# Recognizing a loop-rich surface on an SMI1-KNR4 protein

A surface made mostly of loops poses an awkward chemical problem. Acidic side chains and exposed backbone groups, which are costly to strip of water, lie beside aromatic rings, leucines and prolines, which benefit from being covered. The SMI1-KNR4 cell-wall protein from Thermoactinomycetaceae presents such a site, here to a 90-residue minibinder that approaches with its first and fourth helices.

Target sequence, possibly one domain of the protein: MIMKEAIHKHIIENNPPEAIGGPVPMSEIEAAEIELGVKLPEDHKEYLHHYGSGGVPKYEMLGLRVAEFLPDTEKSFVEMTKEFREGLPKPYDKMVVVCLDYDGDPVGFLPDEPNIFVLDHESGKRLEMADSFEHLLEKLINDESFF

Starting binder: HGKYARGGVAVRYRAYMIRLEVGKIGVEELEKLAKKVVELAEKAIEEDSDEAAEEAIETAKEIIEKYPDLISDRTIEDAEIIIEVLEKAL

The predicted pose of the binder on its target:
Amino acid sequence: MIMKEAIHKHIIENNPPEAIGGPVPMSEIEAAEIELGVKLPEDHKEYLHHYGSGGVPKYEMLGLRVAEFLPDTEKSFVEMTKEFREGLPKPYDKMVVVCLDYDGDPVGFLPDEPNIFVLDHESGKRLEMADSFEHLLEKLINDESFF
Amino acid sequence: HGKYARGGVAVRYRAYMIRLEVGKIGVEELEKLAKKVVELAEKAIEEDSDEAAEEAIETAKEIIEKYPDLISDRTIEDAEIIIEVLEKAL
């Protein structure tokens, strides 16, 4: 495993099964990479593989498996990424969206860059949130302020 | 896309989380309020409805005011975020 055991432990211990999407085969993760035209970071792929979505109750962590407590019409991170890309100017028309913040703003990264940011709808600017997907999860799990 | 499309995503998600957590408590009146918040969040988004948003705010406030000792700190916080986001959008 690439991610810290503490993150794995927190996800399992602090979420009912209904709030976690469930494991996803690597073949489906690879299909998502092809569909989006990106190589996903290894820590992000580990998260998708083990949990599928969810695992952070206060934040909508998107994935490839919709958690049971949500309606069947919920969108994957692939679908959400495509939707946000249609409305975003360069370079954010290439953004990969992994999470929504409490305002519903997209949180994610640009291909081949490790940094995680939010596009703030009020300012129109990217705001840095984390150095990697694992670092983002760690901050969200600890309920840390990003600003 | 409506006035509630962006903020409504966050509201909707938290409403579903409240319903999940409240459902484990087993208090019928509280469960009805949680279901009502979900219904109103969906209506606000789908219909771009100020009235549904206002009722969602009132219902979320009622959960906090009537059941503060039964619900978790997380549920209180989710209800407060629903109130904050919807009041800002109105």

All structures and changes in binding described here are computed, not measured. Each design makes a substitution in the working design, the best one so far, and is compared with it.

## Along the first helix

G7T adds a side chain early in helix 1, where the binder's Gly7 only grazes the target's Asp103. The substitution is expected to strengthen the complex. Thr7 also makes only glancing contact with Asp103. Elsewhere, binder Arg74 trades contact with target Pro57 for a hydrogen bond to Asn15, and binder Arg6 leaves target His121. The local contacts do not explain the gain, which may reflect a small change in how the binder sits. G7T is carried forward.

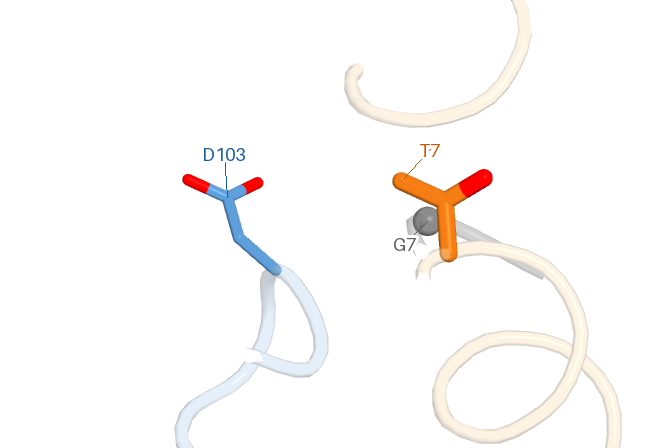
G7T beside target Asp103, with the old side chain in gray, the new one in orange and the target's residues in blue. Here and below, any dashes link polar atoms that lie close in one sampled model; the discussion ignores those that don't recur across predictions.

L20V shortens a binder leucine farther along the helix that rests against the target's Glu18 and Phe69. For L20V, predicted binding is lower. Val20 keeps Phe69 but exchanges Glu18 for the target's Pro16. Valine has less reach and branches next to the backbone, which probably suits this helical position less well. Leu20 stays.

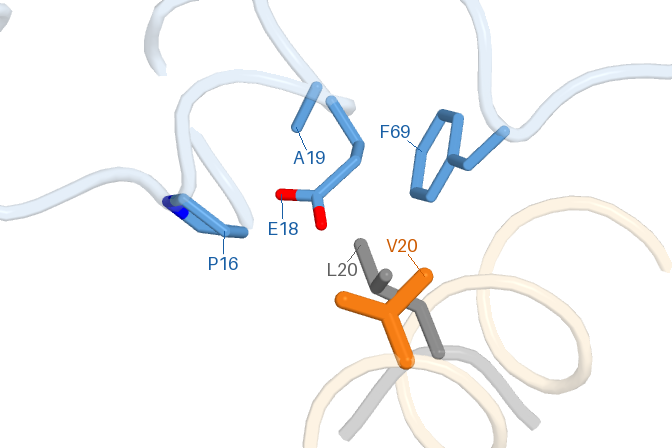
L20V with target Pro16, Glu18, Ala19 and Phe69.

V9K puts a long, cationic side chain in place of binder Val9, which just brushes the target's Glu60 and Leu100. In silico, V9K should not appreciably alter affinity. Lys9 lies against target Met80 and Leu100, while binder Arg6 loses its salt bridge to Asp105 and binder Arg74 its hydrogen bond to Asn15. The added packing may simply offset these losses, and the substitution is not kept.

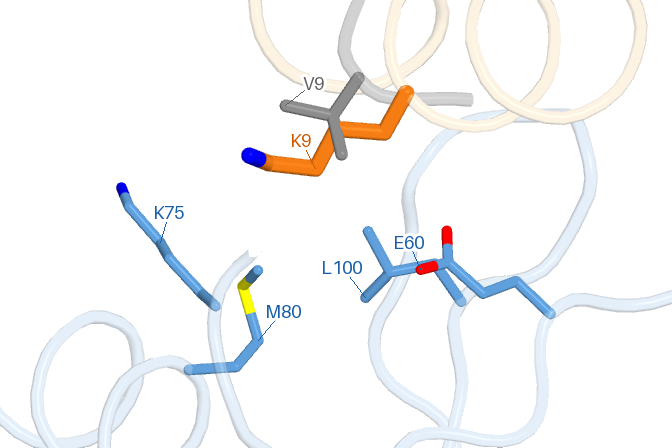
V9K with target Glu60, Lys75, Met80 and Leu100.

R6Q removes the charge of binder Arg6, which covers the target's Gly104 and pairs with Asp105. Relative to the working design, R6Q seems to leave modelled complex formation unaffected. Gln6 still covers Gly104 and forms hydrogen bonds to its backbone and to Asp105. Neutral hydrogen bonds can apparently stand in for the ion pair. With nothing gained, Arg6 remains.

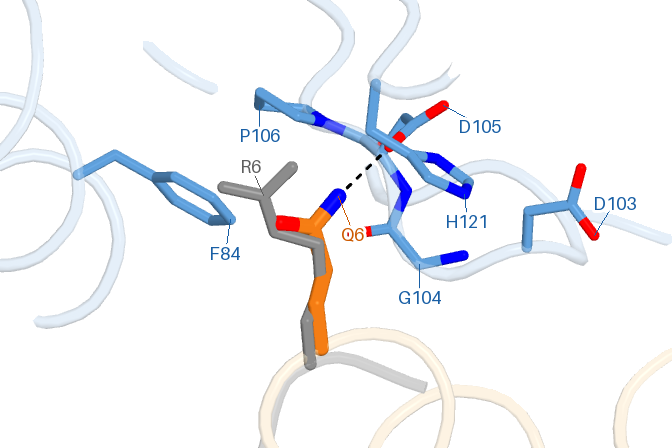
R6Q with target Phe84, Asp103, Gly104, Asp105 and His121.

Y13H places a smaller, more polar ring in the middle of the helix, where binder Tyr13 meets the target's Glu60, Phe69 and Leu70. The predicted outcome, against the working design, is a large loss. His13 touches the same residues, binder Met17 gains contact with target Pro57, and binder Arg74 loses its bond to Asn15. That bond also disappears in V9K at no evident cost, so the contacts leave the size of this loss unexplained. The substitution is dropped.

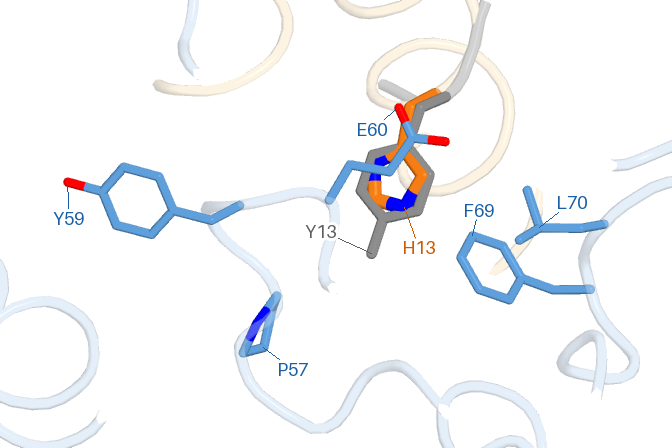
Y13H with target Pro57, Tyr59, Glu60, Phe69 and Leu70.

L20H offers an imidazole ring to the target's Glu18 and Phe69, the partners of binder Leu20. It is expected to weaken the complex. His20 reaches both, but the salt bridge from binder Lys24 to Glu18 is lost, as is the bond from binder Arg74 to Asn15. A flat, polar ring probably fits this patch less well than leucine, which is retained.

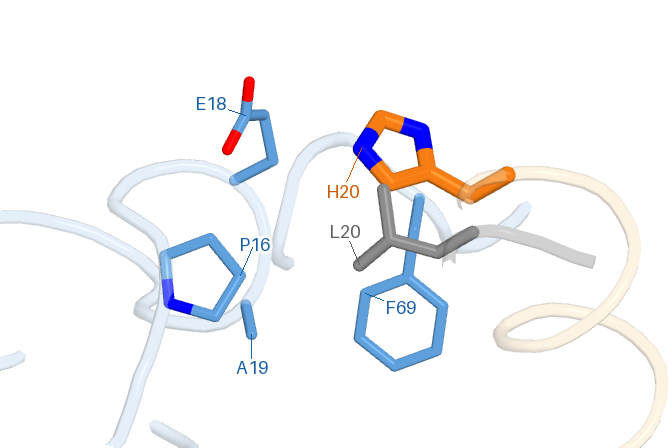
L20H with target Pro16, Glu18, Ala19 and Phe69.

## The target's Leu100 strand and the far end of the first helix

A10V enlarges binder Ala10, whose methyl group touches the target's Tyr102. For A10V, predicted binding is much higher. Val10 settles against Leu100 on a target strand, and binder Val9 joins it there. Binder Arg6 moves from target Asp105 to a salt bridge with Glu83 and contact with Phe84. The likely benefit is a compact nonpolar cluster that shields Leu100 from water, perhaps helped by the repositioned arginine. The working design becomes G7T/A10V.

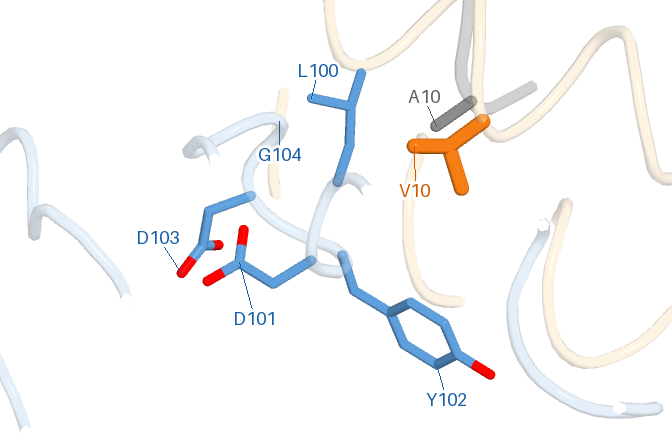
A10V with the target segment from Leu100 to Gly104.

L20I replaces binder Leu20, still against target Glu18 and Phe69, with its isomer. In silico, L20I should lower affinity sharply. The variant cannot be placed reliably on the target, so it offers no contacts to interpret. Isoleucine shares valine's branch at the beta carbon, which suggests that shape matters here as well as hydrophobicity. Leucine stays.

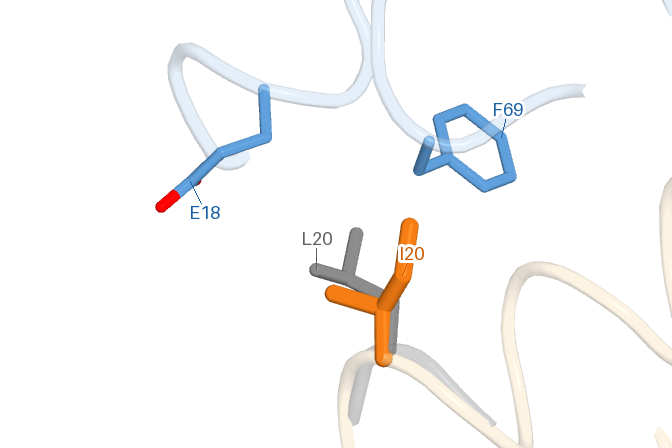
L20I laid onto the earlier design's pose, with target Glu18 and Phe69.

V27E introduces an acid in the binder loop after helix 1, where Val27 has no persistent contact with the target. Relative to the working design, V27E seems to make no real difference to predicted complex formation. Glu27 finds no lasting partner either, presumably because the position lies outside the interface. It is not adopted.

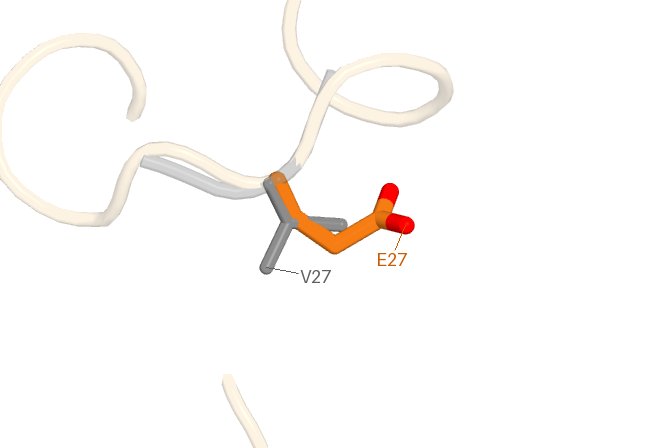
V27E, with no target residue near enough to be drawn.

V10W puts the largest side chain where binder Val10 meets the target's Leu100. The computed outcome, with the working design as the point of comparison, is a heavy loss. Trp10 spreads over target Lys58, Tyr59, Leu100, Asp101 and Tyr102 and hydrogen-bonds to the backbone of Leu100 and Asp101. Binder Arg6 gives up target Glu83 and Phe84 and returns to Asp105. Touching more does not ensure a better fit: alanine may underfill this space, while tryptophan may crowd it and displace the helix. Val10 is kept.

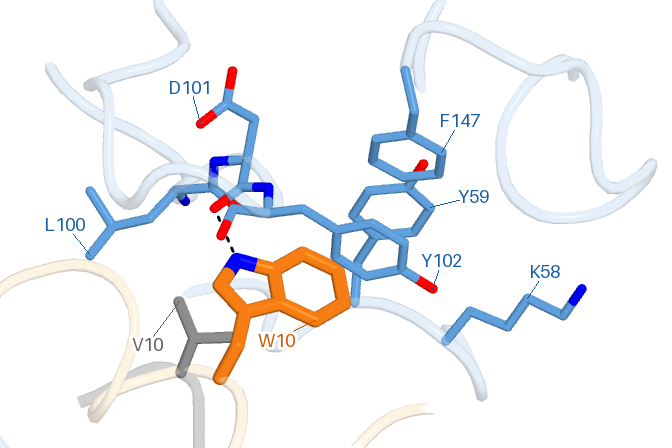
V10W with target Lys58, Tyr59, Leu100, Asp101, Tyr102 and Phe147.

## Around the target's Phe69 loop

Y16E exchanges a ring for an acid at binder Tyr16, which lies across the target's Phe69, Leu70 and Pro71. It is expected to leave the stability of the complex essentially unchanged. Glu16 keeps all these neighbors, although some contacts with target Pro57 and Lys58 lapse elsewhere. The methylene groups of glutamate may supply enough packing to make the ring dispensable. The working design keeps Tyr16.

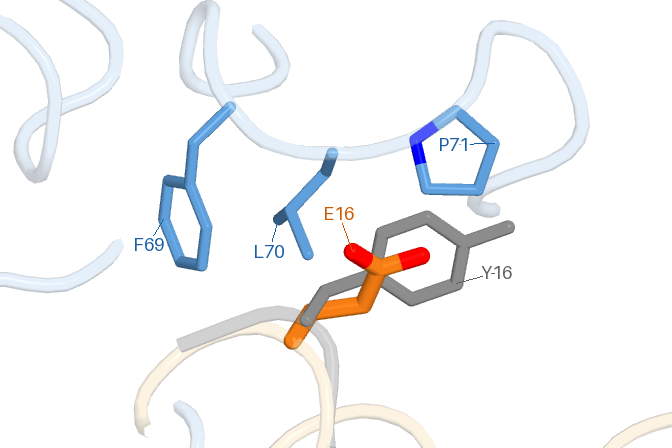
Y16E with target Phe69, Leu70 and Pro71.

R19E reverses the charge of binder Arg19, a helix 1 residue that only skims the target's Phe69. For R19E, predicted binding is steady. Glu19 makes no sustained contact, so the position is probably too peripheral for its charge to matter. Arg19 remains.

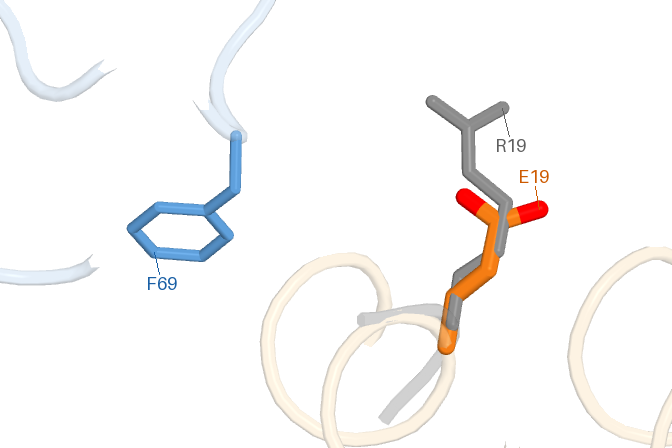
R19E beside target Phe69.

Y13D puts a short acid in place of binder Tyr13 and its ring contacts with target Glu60, Phe69 and Leu70. In silico, Y13D should raise affinity. Asp13 keeps Glu60 and Leu70, loses Phe69 and sits near the like charge of target Glu74, none of which looks helpful in itself. Its neighbors in the binder, however, rearrange. Arg12 gains contact with target Pro71 and a hydrogen bond to Thr73, while Arg14 trades hydrogen bonds to the target backbone at Pro57 and Lys58 for a salt bridge with Glu60.

A small anion may make room for the flanking arginines and help orient them, which neither tyrosine nor histidine would do as well. The working design becomes G7T/A10V/Y13D.

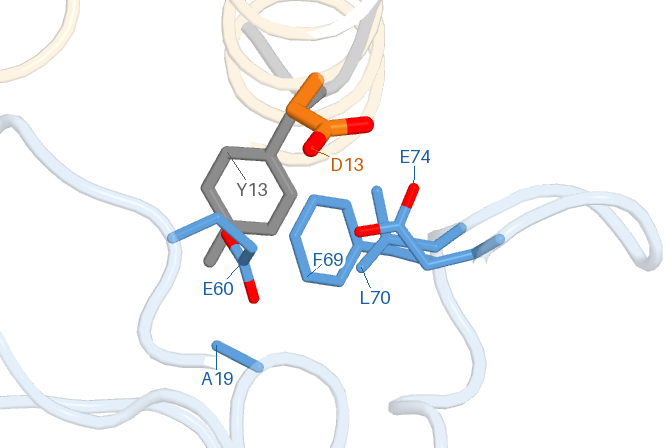
Y13D with target Ala19, Glu60, Phe69, Leu70 and Glu74.

## The polar loops of the target

R74F changes helix 4, where binder Arg74 hydrogen-bonds to the target's Asn15 and to the backbone of Asn14. Relative to the working design, R74F seems to strongly disfavor formation of the modelled complex. Phe74 rests on target Pro57, and binder Asp13 comes close to the like charge of target Glu60. A phenyl ring cannot replace arginine's hydrogen bonds, and its new packing probably fails to repay their loss and the added repulsion. Arg74 stays.

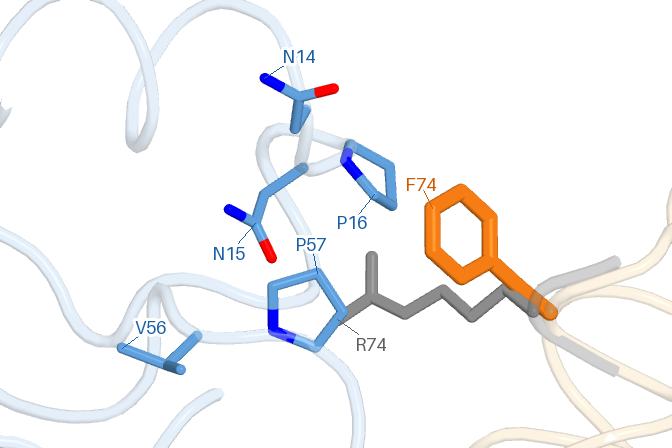
R74F with target Asn14, Asn15, Pro16, Val56 and Pro57.

T7A trims binder Thr7, which now sits against the target's Asp103, to a methyl group. The predicted outcome, compared with the working design, is a large loss. No dependable bound arrangement emerges, so the cause is uncertain. Alanine generally favors helices more than threonine does, which hints that threonine contributes through its fit to the target rather than through helix stability. Thr7 is retained.

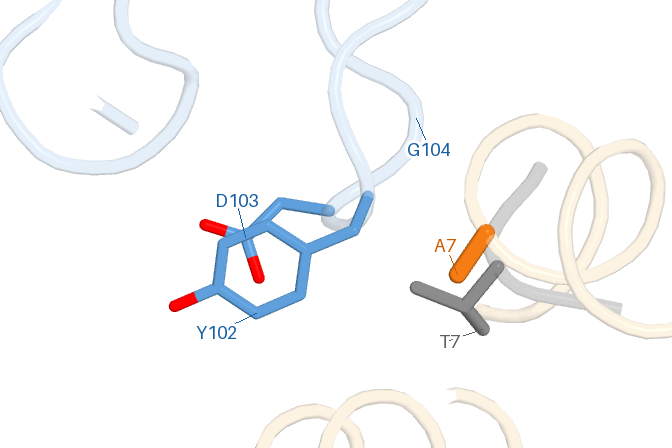
T7A with target Tyr102, Asp103 and Gly104.

R12Q shortens and neutralizes binder Arg12, which lies on the target's Pro71, hydrogen-bonds to Thr73 and pairs with Glu74. It is expected to weaken the complex greatly. Gln12 has no lasting hold on the target, and the disturbance spreads: binder Val10 slips from target Leu100 to Tyr102, binder Arg6 moves from Glu83 to Asp105, and binder Asp13 nears the charge of Glu60. Arg12 probably both positions the helix and offsets the acids gathered around Asp13. The substitution is dropped.

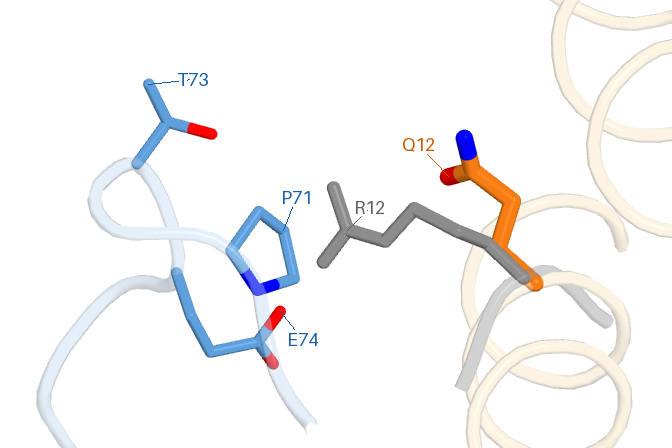
R12Q with target Pro71, Thr73 and Glu74.

T7Y keeps a hydroxyl but mounts it on a large ring, where binder Thr7 meets the target's Asp103. For T7Y, predicted binding is far lower. The variant yields no trustworthy placement and therefore no contacts to explain the result. Taken with glycine and alanine, it suggests that this position needs some bulk but has little room to spare. Thr7 stays.

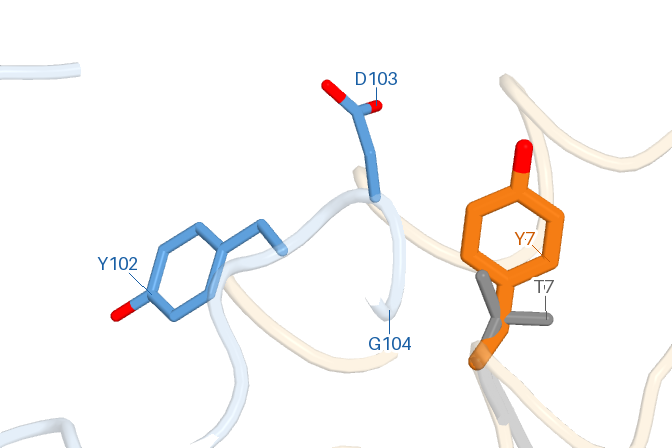
T7Y laid onto the earlier design's pose, with target Tyr102, Asp103 and Gly104.

## The interface as a whole

The best design overall is G7T/A10V/Y13D. It is predicted to bind far better than the starting binder, and its interface is modelled with confidence.

Final binder: HGKYARTGVVVRDRAYMIRLEVGKIGVEELEKLAKKVVELAEKAIEEDSDEAAEEAIETAKEIIEKYPDLISDRTIEDAEIIIEVLEKAL

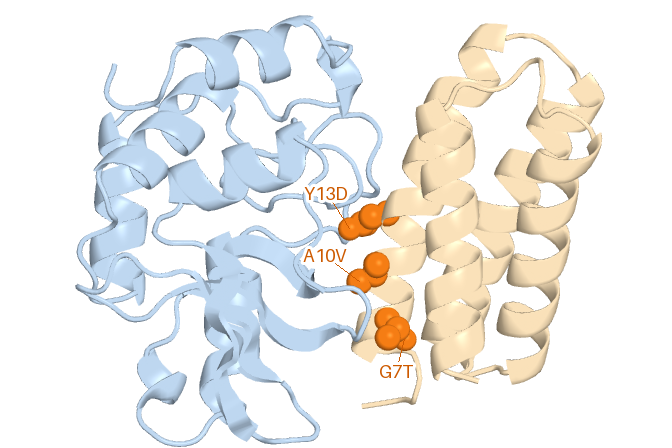
The final complex, with the target in pale blue, the binder in pale orange and the side chains that differ from the start as orange spheres.

The predictions favor a first helix with closely sized side chains: threonine at position 7 against target Asp103, valine at 10 against Leu100, and leucine at 20 against Glu18 and Phe69. They also favor arginines that reach into the target's polar loops, from position 12 to Thr73 and Glu74 and from position 74 to Asn14 and Asn15. At position 13, aspartate does best of the residues tried, probably because binder Arg12 and Arg14 flank it. Binder Met17 covers target Phe69, and binder Ile81 and Val85 cover Tyr102, but their importance is untested.

The substitutions tried at binder positions 6, 9, 16, 19 and 27 make little predicted difference. The changes to avoid, by the same predictions, are smaller or much larger residues at 7 and 10, beta-branched residues or histidine at 20, histidine at 13, and loss of the arginine at 12 or 74. In these models, the target rewards a close fit and well-placed charges more than added bulk.